Q: The target is a SKP1-like protein from Salvia, possibly just one domain of it: MAAVPKTVTLVSSDGERFVIAETLAKQSITIGNIIDDGCCDAPIPIPNVTGKVLTTVIEYLKNHGGGGSNAEKEKKDEELFRGVAVKEHLEYATAAGYLDIKGLVDLLSKKIANTIKNKAVGEIRSIFGIENDYTAAEEEEIREQYAWAQ

The starting minibinder is: MSKYMRKLIELLIANVENGEFEDEPLDKLEEEIEEEIASLTGEGEIPERQELEAQLTVIKRLREVVKEIIEEEQ

Structure prediction before any mutation:
Amino acid sequence: MAAVPKTVTLVSSDGERFVIAETLAKQSITIGNIIDDGCCDAPIPIPNVTGKVLTTVIEYLKNHGGGGSNAEKEKKDEELFRGVAVKEHLEYATAAGYLDIKGLVDLLSKKIANTIKNKAVGEIRSIFGIENDYTAAEEEEIREQYAWAQ
Amino acid sequence: MSKYMRKLIELLIANVENGEFEDEPLDKLEEEIEEEIASLTGEGEIPERQELEAQLTVIKRLREVVKEIIEEEQ
């Protein structure tokens, strides 16, 4: 009779619960440290990550926990983020940074960088909503920082 | 989007537009974040500190990736 895989329960910032195999969860160094420090099977709160974001992060962990080829993983990564606005990529990257999932941080950083590289400046600002999100004080501070290029 | 991420995107746009990667404005941005992290010492401030630490991790990696892209095209 096969042993049941050990699982952990994660709880998002908005209270959504996720059950995931412990081996998959340990791809997150943050979660792995909590597992290693814990003496009970209590749920692990993830206070900086919403359930929407955690759903996608968990799918990434599942796709990368198998023995599939790098090409298969890259295809699944592309599918996972297809239709996700580039502005949202920063939110996912921040969650990956909090969870210390280096591969996911790398993936999202490359996607963001390629967007910046391949588009006109005005298009990039529109994509990220920068012109609409700044306070007057923030705009002045940023102008001072990059005015050096003139 | 956080104020630090907005600042990062603007600085990266300027570097890509200029075709030369300037480290100093990005060093200043990271220093500003590190100073705010250092100021968050209370137990009730742990989530805020962890959020900024996560942002700093992303900023460092994205900065590195954009720099590599610019240098490869030269």
């Amino acid at each position: 009779m096969a042993a049941v895989p050990k699982t952990v329960t994660l709880v998002s910032s908005d209270g959504e619960r996720f059950v995931i195999a412990e081996t998959l969860a340990k791809q997150s160094i943050t979660i792995g440290n909590i597992i290693d420090d814990g003496c009970c099977d209590a749920p692990i709160p993830i206070p900086n990550v919403t359930g929407k974001v955690l759903t996608t992060v968990i799918e990434y962990l599942k796709n990368h926990g198998g023995g599939g080829s790098n090409a298969e993983k890259e295809k699944k990564d592309e599918e996972l983020f297809r239709g996700v606005a580039v502005k949202e990529h920063l939110e996912y990257a921040t969650a990956a940074g909090y969870l210390d999932i280096k591969g996911l941080v790398d993936l999202l950083s490359k996607k963001i960088a390629n967007t910046i590289k391949n588009k006109a400046v005005g298009e990039i600002r529109s994509i990220f909503g920068i012109e609409n999100d700044y306070t007057a004080a923030e705009e002045e501070e940023i102008r001072e920082q990059y005015a050096w290029a003139q | 989007m956080s104020k630090y991420m907005r600042k990062l995107i603007e600085l990266l746009i300027a570097n890509v537009e200029n075709g030369e990667f300037e480290d100093e404005p990005l060093d200043k941005l990271e220093e500003e974040i590190e100073e705010e992290i250092a100021s968050l010492t209370g137990e009730g401030e742990i989530p805020e500190r962890q959020e900024l630490e996560a942002q700093l991790t992303v900023i460092k990696r994205l900065r590195e990736v954009v720099k590599e892209i610019i240098e490869e095209e030269q």

A: Every structure and outcome here is computed, and none has been confirmed by experiment.

Q: The first mutant combines R6K and I9L in helix 1 with L62W in helix 3. On the target, Arg6 pairs with Glu138, Ile9 touches Leu90, Phe128 and Ile130, and Leu62 rests on Ser109, Ile112 and Ala113. What happens to predicted affinity?

A: It falls sharply. Lys6 pairs with target Asp133 instead, Leu9 loses Leu90, and Trp62 trades Ala113 for Leu90. The bulky indole may fit poorly, though three simultaneous edits leave the cause uncertain.

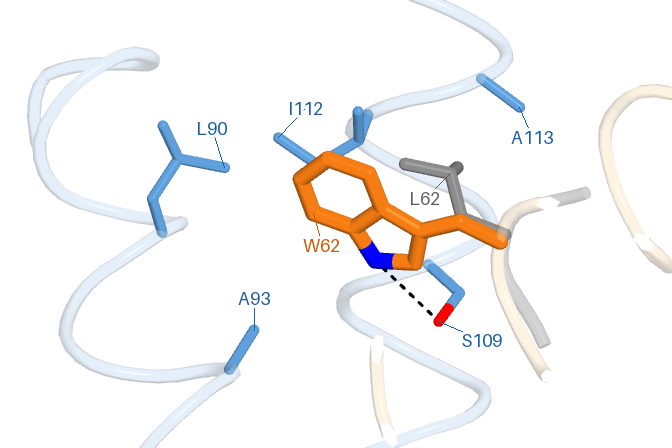
L62W near target Leu90, Ser109, Ile112 and Ala113, with the old side chain gray, the new one orange and target residues blue. Only one of the repeated predictions is pictured each time, with dashes for its possible hydrogen bonds; some don't hold up in repeat predictions, and the text doesn't count them.

Q: Next come L12R, P47S and A54V. Leu12 contacts target Ile116, while in helix 3 Pro47 grazes target Asn48 and Ala54 lies against Thr94, Gly97 and Tyr98. Do they cost any binding?

A: Yes, a large predicted loss. Arg12 keeps target Ile116, Ser47 has no stable partner, and Val54 loses Thr94. A charge beside a hydrophobic residue, or branching at position 54, could be responsible.

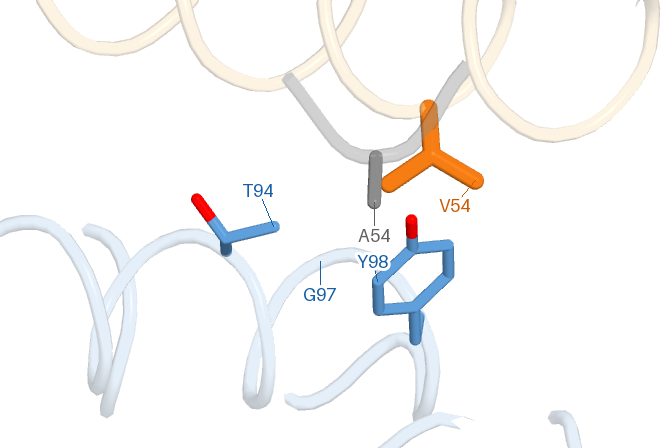
A54V beside target Thr94, Gly97 and Tyr98.

Q: Which way does binding move with R6W, L12F and I13L, all in helix 1? Arg6 engages target Asp133 and Glu138, Leu12 meets Ile116, and Ile13 covers Val121 and Ile124.

A: Steeply downward, in the model. Phe12 and Leu13 keep the same partners, but Trp6 lies on target Phe128 and Tyr134 without a salt bridge. Losing that charge pair is one plausible cause.

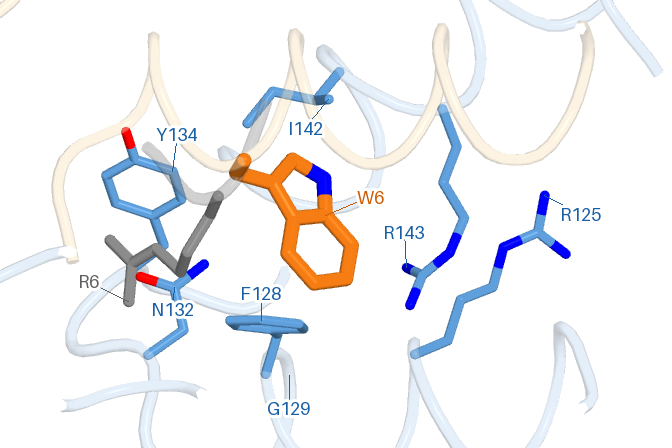
R6W near target Phe128 and Tyr134.

Q: Both Gln50 and Ala54 touch target Tyr98, and Ala54 also meets Thr94 and Gly97. Is the Q50G, A54G mutant a tighter or looser binder?

A: Tighter, by prediction, so it becomes the parent sequence. Both glycines only brush the target, while binder Glu10 gains hydrogen bonds to target Tyr146. Glycine usually destabilizes helices, but removing side chains here may let the binder seat more comfortably.

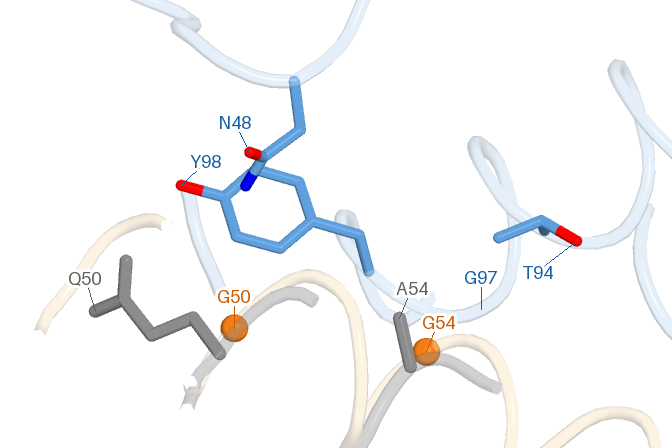
Q50G and A54G opposite target Asn48, Thr94, Gly97 and Tyr98.

Q: Do L11V, E51T and G54Y hold the target more firmly? Leu11, in helix 1, contacts target Tyr146; Glu51 and Gly54, in helix 3, skim the surface around Thr94 and Tyr98.

A: No, the prediction is much less firmly. Val11 loses contact, Thr51 hydrogen-bonds to target Asn48, and Tyr54 presses on Thr94, Gly97 and Tyr98. Despite its added contacts, the ring may wedge the helices apart.

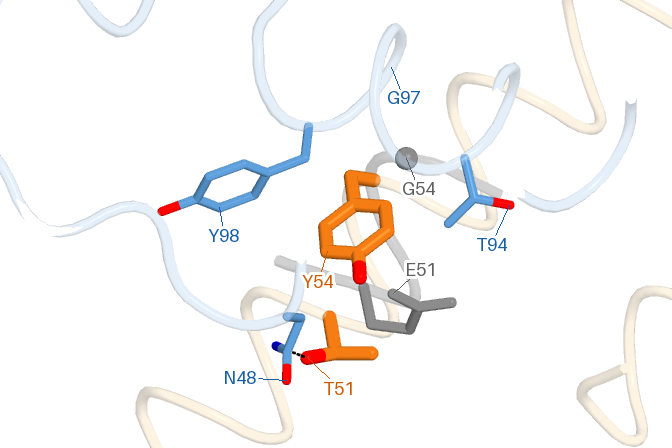
G54Y and E51T by target Asn48, Thr94, Gly97 and Tyr98.

Q: Arg6 now pairs with target Asp133 and Glu138, and Leu62 still covers Ser109, Ile112 and Ala113. Would ordering R6K with L62V give me a better binder?

A: No, a worse one is expected. Lys6 keeps only the salt bridge to target Asp133, and Val62 no longer reaches Ala113. Valine may be too short to fill leucine's place.

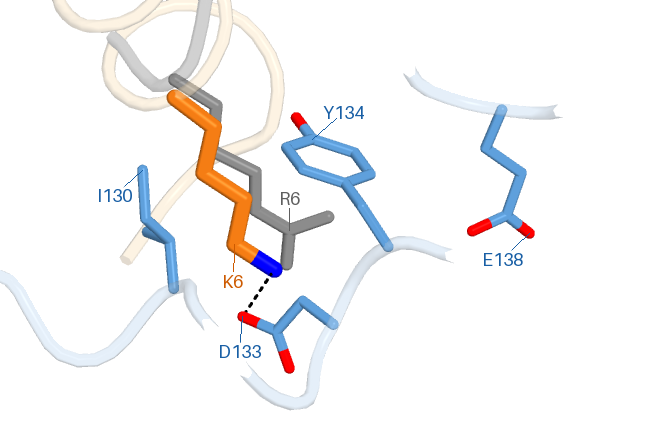
R6K near target Asp133, Tyr134 and Glu138.

Q: What do L11A, Q55L and V65Y do to affinity? Leu11 touches target Tyr146, while along helix 3 Gln55 grazes Thr94 and Val65 meets Lys110 and Ala113.

A: Predicted affinity hardly changes, so the parent sequence stays. Ala11 still touches target Tyr146, Leu55 remains peripheral, and Tyr65 swaps Ala113 for Ser109. Binder Glu10 loses its hydrogen bonds to target Tyr146, suggesting they are dispensable.

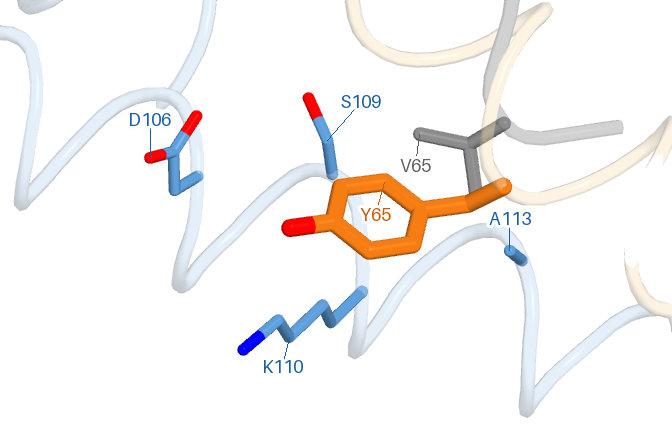
V65Y beside target Ser109, Lys110 and Ala113.

Q: Do E10N, L11N and I69M cost anything? Glu10 pairs with target Arg125, both it and Leu11 contact Tyr146, and Ile69, late in helix 3, rests on Ala113 and Lys117.

A: No, modelled binding improves, and all three enter the parent sequence. Asn10 makes only glancing contact, Asn11 has no lasting partner, and Met69 meets target Ala113 and Asn114. Flexible methionine may fit better, but the contacts don't readily explain the gain.

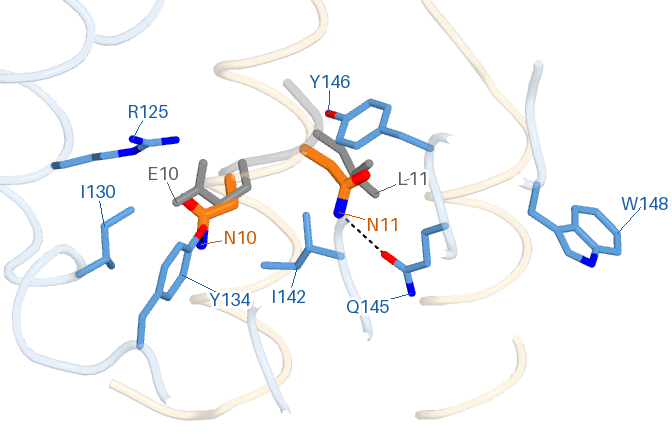
E10N and L11N near target Arg125, Ile130, Tyr134 and Tyr146.

Q: Which direction does binding take with M1P, P47K and T57A? Terminal Met1 touches target Phe128. In helix 3, binder Pro47 meets the target's own Pro47 and Asn48, and Thr57 contacts Gly97 and Val105.

A: Upward, as computed, and these edits are carried forward too. Pro1 skims target Phe128, Lys47 keeps proline's contacts, and Ala57 touches only Gly97. Alanine's small size and preference for helices might help, though its effect isn't isolated.

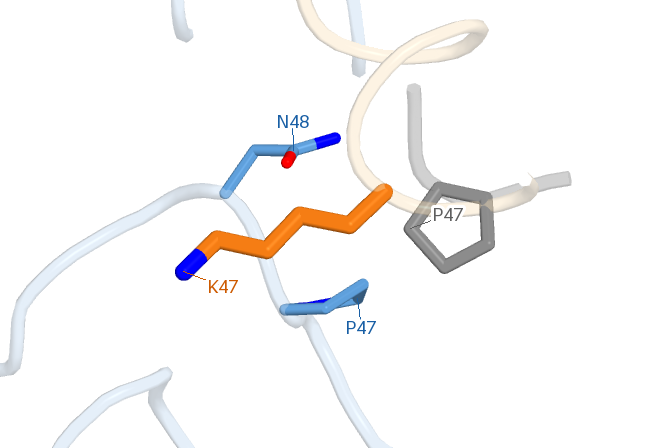
Binder edit P47K beside target Pro47 and Asn48.

Q: Is the I13D, K47E, V58I mutant tighter or looser? Ile13 covers target Val121 and Ile124, Lys47 makes a backbone hydrogen bond with Asn48, and Val58, midway along helix 3, touches Ala93.

A: Much looser, the model says. Asp13 hydrogen-bonds to the backbone of target Gly122 and Ile124, Glu47 loses the Asn48 bond, and Ile58 adds Val105. Stripping water from a short carboxylate may cost more than the new bonds repay.

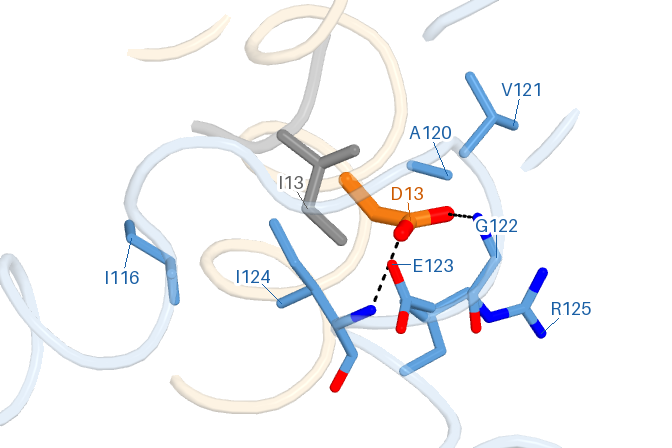
I13D among target Val121, Gly122 and Ile124.

Q: Ile9 sits on target Ile130, and Ile13 on Val121 and Ile124. Do I9V and I13T leave the target bound more firmly?

A: No, about as firmly in the prediction, and neither is kept. Val9 retains target Ile130, while Thr13 holds only Val121. Both preserve isoleucine's branched shape, which may be enough here.

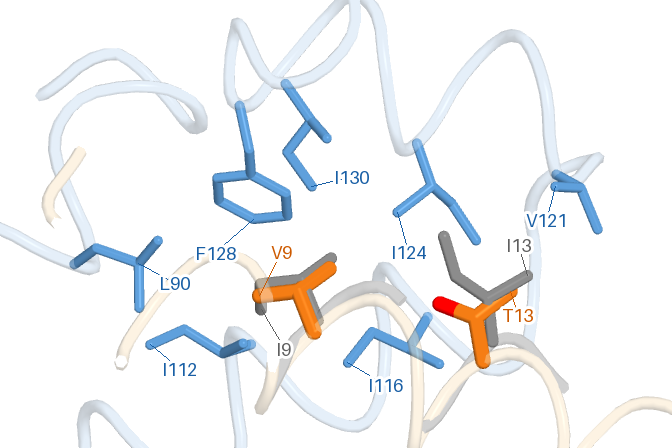
I9V and I13T near target Val121, Ile124 and Ile130.

Q: Would K47P with E51R be a better binder to order? Lys47 contacts target Pro47 and Asn48, and Glu51 brushes Asn48 and Thr94.

A: No, it is predicted to be equivalent. The restored proline keeps lysine's contacts, and Arg51 leans on target Asn48. The hydrogen bond from binder position 47 uses the backbone, which may explain why lysine is replaceable.

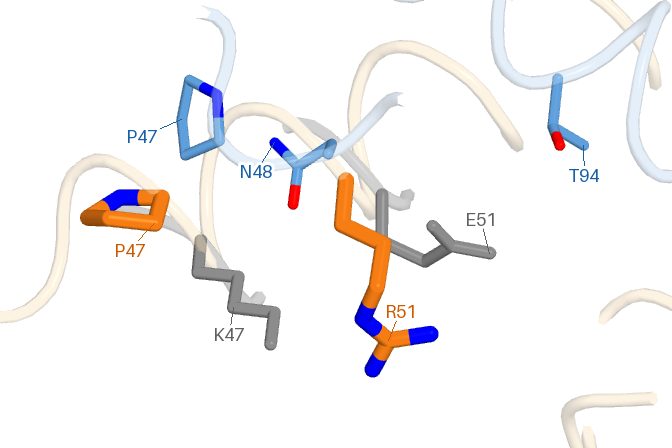
K47P and E51R beside target Pro47, Asn48 and Thr94.

Q: How do R6Y, A57P and L62Y affect affinity? Arg6 pairs with target Asp133, Ala57 touches Gly97, and Leu62 spans Ser109, Ile112 and Ala113.

A: They greatly reduce predicted affinity. Tyr6 keeps only target Ile130, Pro57 hardly reaches the surface, and Tyr62 loses Ser109. A missing salt bridge, a proline distorting helix 3 and an oversized ring are all plausible causes.

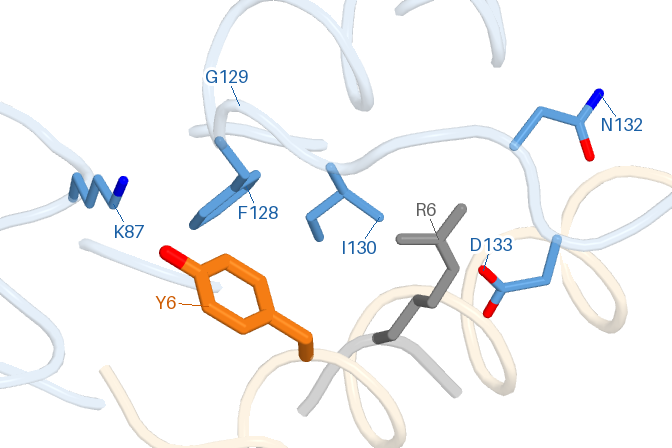
R6Y near target Ile130 and Asp133.

Q: Met5, in helix 1, touches target Leu90, and Val65 meets Lys110 and Ala113. Is there a cost to M5I with V65Y?

A: Yes, predicted binding drops. Ile5 keeps target Leu90, while Tyr65 leaves Ala113 for Asp106 and Ser109, retaining Lys110. V65Y appeared earlier in a neutral mutant, so M5I or the changed background may matter.

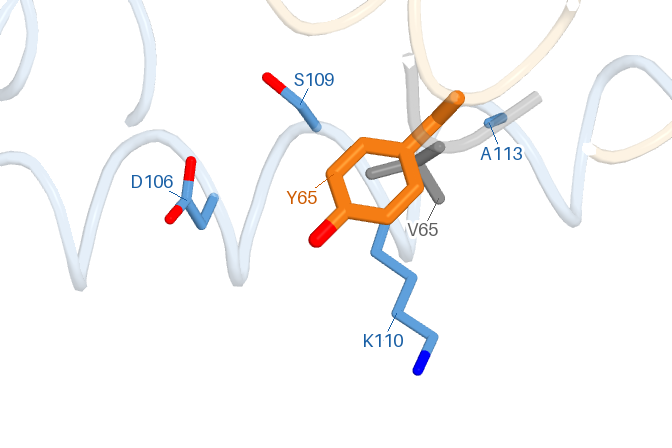
V65Y against target Asp106, Ser109 and Lys110.

Q: Where does binding go with E17K, M69F and E73A? Glu17, in helix 1, touches target Val121. Toward the end of helix 3, Met69 covers Ala113, Asn114 and Lys117, and Glu73 pairs with Lys117.

A: It stays roughly flat in the model. Lys17 gains a hydrogen bond to the backbone of target Lys119, Phe69 keeps only Lys117, and Ala73 loses contact. The terminal salt bridge may contribute little, or the new bond may offset its loss.

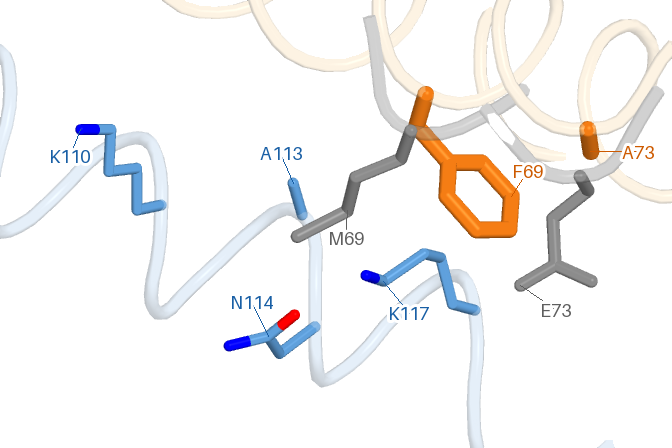
M69F and E73A near target Ala113, Asn114 and Lys117.

Q: Gly50 skims target Asn48 and Tyr98, and Leu62 lies on Ser109, Ile112 and Ala113. Is the G50F, L62Y mutant tighter or looser?

A: Far looser, by prediction. Phe50 reaches target Thr30, Pro47 and Tyr98, but Tyr62 merely grazes Ser109. Two large rings may push helix 3 out of position.

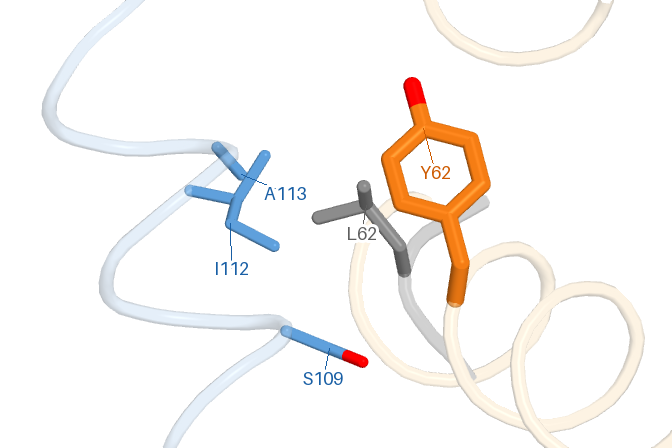
L62Y opposite target Ser109, Ile112 and Ala113.

Q: Do N10E and E51Q make the grip firmer? Asn10 lightly touches target Arg125, Ile130 and Asp133, and Glu51 brushes Asn48 and Thr94.

A: No, the computed grip is about the same. Glu10 regains its salt bridge to target Arg125, and Gln51 stays marginal. That pair probably earns little, perhaps because water competes for both charges.

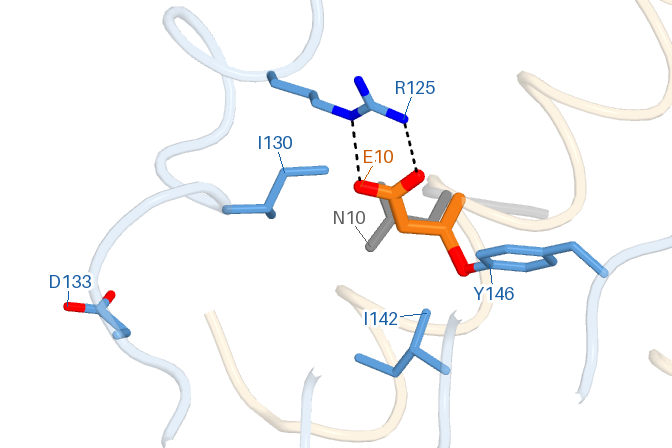
N10E near target Arg125 and Ile130.

Q: Would ordering E51S with G54Q get me a better binder? Glu51 only grazes target Asn48 and Thr94, as Gly54 does Thr94, Gly97 and Tyr98.

A: No, a much worse one is predicted. Ser51 loses contact, and Gln54 presses on target Thr94 and Tyr98. Like valine and tyrosine before it, glutamine may need more room than position 54 offers.

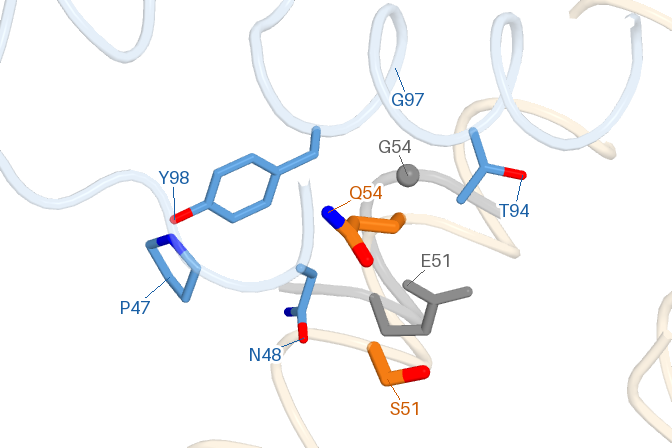
G54Q and E51S near target Asn48, Thr94, Gly97 and Tyr98.

Q: Arg6 pairs with target Asp133, and Ile13 covers Val121 and Ile124. What do R6K and I13K do to affinity?

A: They leave predicted affinity essentially unchanged. Lys6 preserves the salt bridge. Lys13 keeps both contacts and hydrogen-bonds to the backbone of target Ile116 and Lys119. Unlike aspartate, its long chain can probably cover the hydrophobic patch while carrying its charge beyond it.

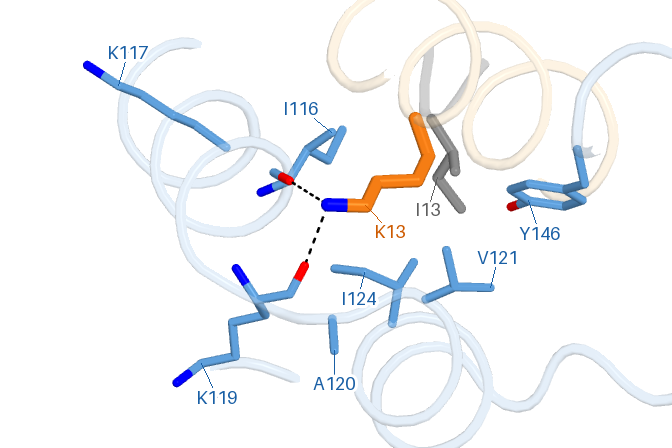
I13K among target Ile116, Lys119, Val121 and Ile124.

Q: Which design is best overall?

A: The parent sequence carrying M1P, E10N, L11N, P47K, Q50G, A54G, T57A and I69M. It is predicted to bind far better than the start, with a confidently modelled interface: PSKYMRKLINNLIANVENGEFEDEPLDKLEEEIEEEIASLTGEGEIKERGELEGQLAVIKRLREVVKEMIEEEQ

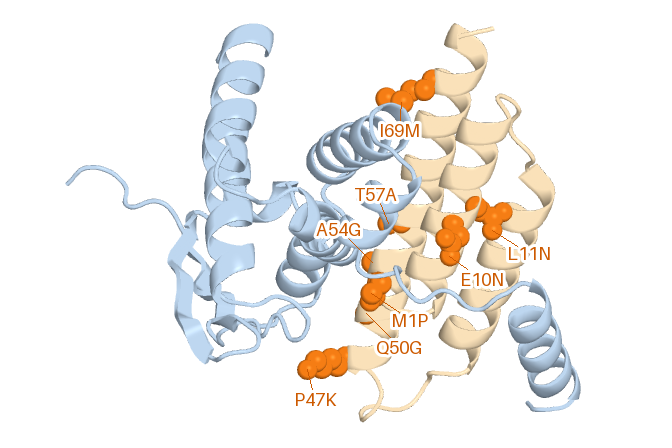
The final complex, with the target pale blue, the binder pale orange and side chains that differ from the start as orange spheres.

Q: What does this target want from a binder?

A: The predictions favor a close, mostly hydrophobic fit from helices 1 and 3. In helix 1, Met5, Ile9, Leu12 and Ile13 cover target Leu90, Ile130, Ile116, Val121 and Ile124. Position 13 also appears to accept threonine or lysine, and position 6 suits arginine or lysine facing target Asp133.

In helix 3, they favor glycines at 50 and 54 near target Tyr98, a small residue at 57, and leucine at 62 against target Ser109, Ile112 and Ala113. Binder Val58, Val65, Val66 and Met69 extend that nonpolar stripe, and Arg61 pairs with target Asp106. Salt bridges from binder positions 10 and 73 look optional.

The predictions argue against anything larger than alanine at 54, aromatics or valine at 62, aromatics at 6, aspartate at 13, and arginine or phenylalanine at 12. Each was tried only alongside other edits, so the recurring patterns at 54 and 62 deserve the most weight.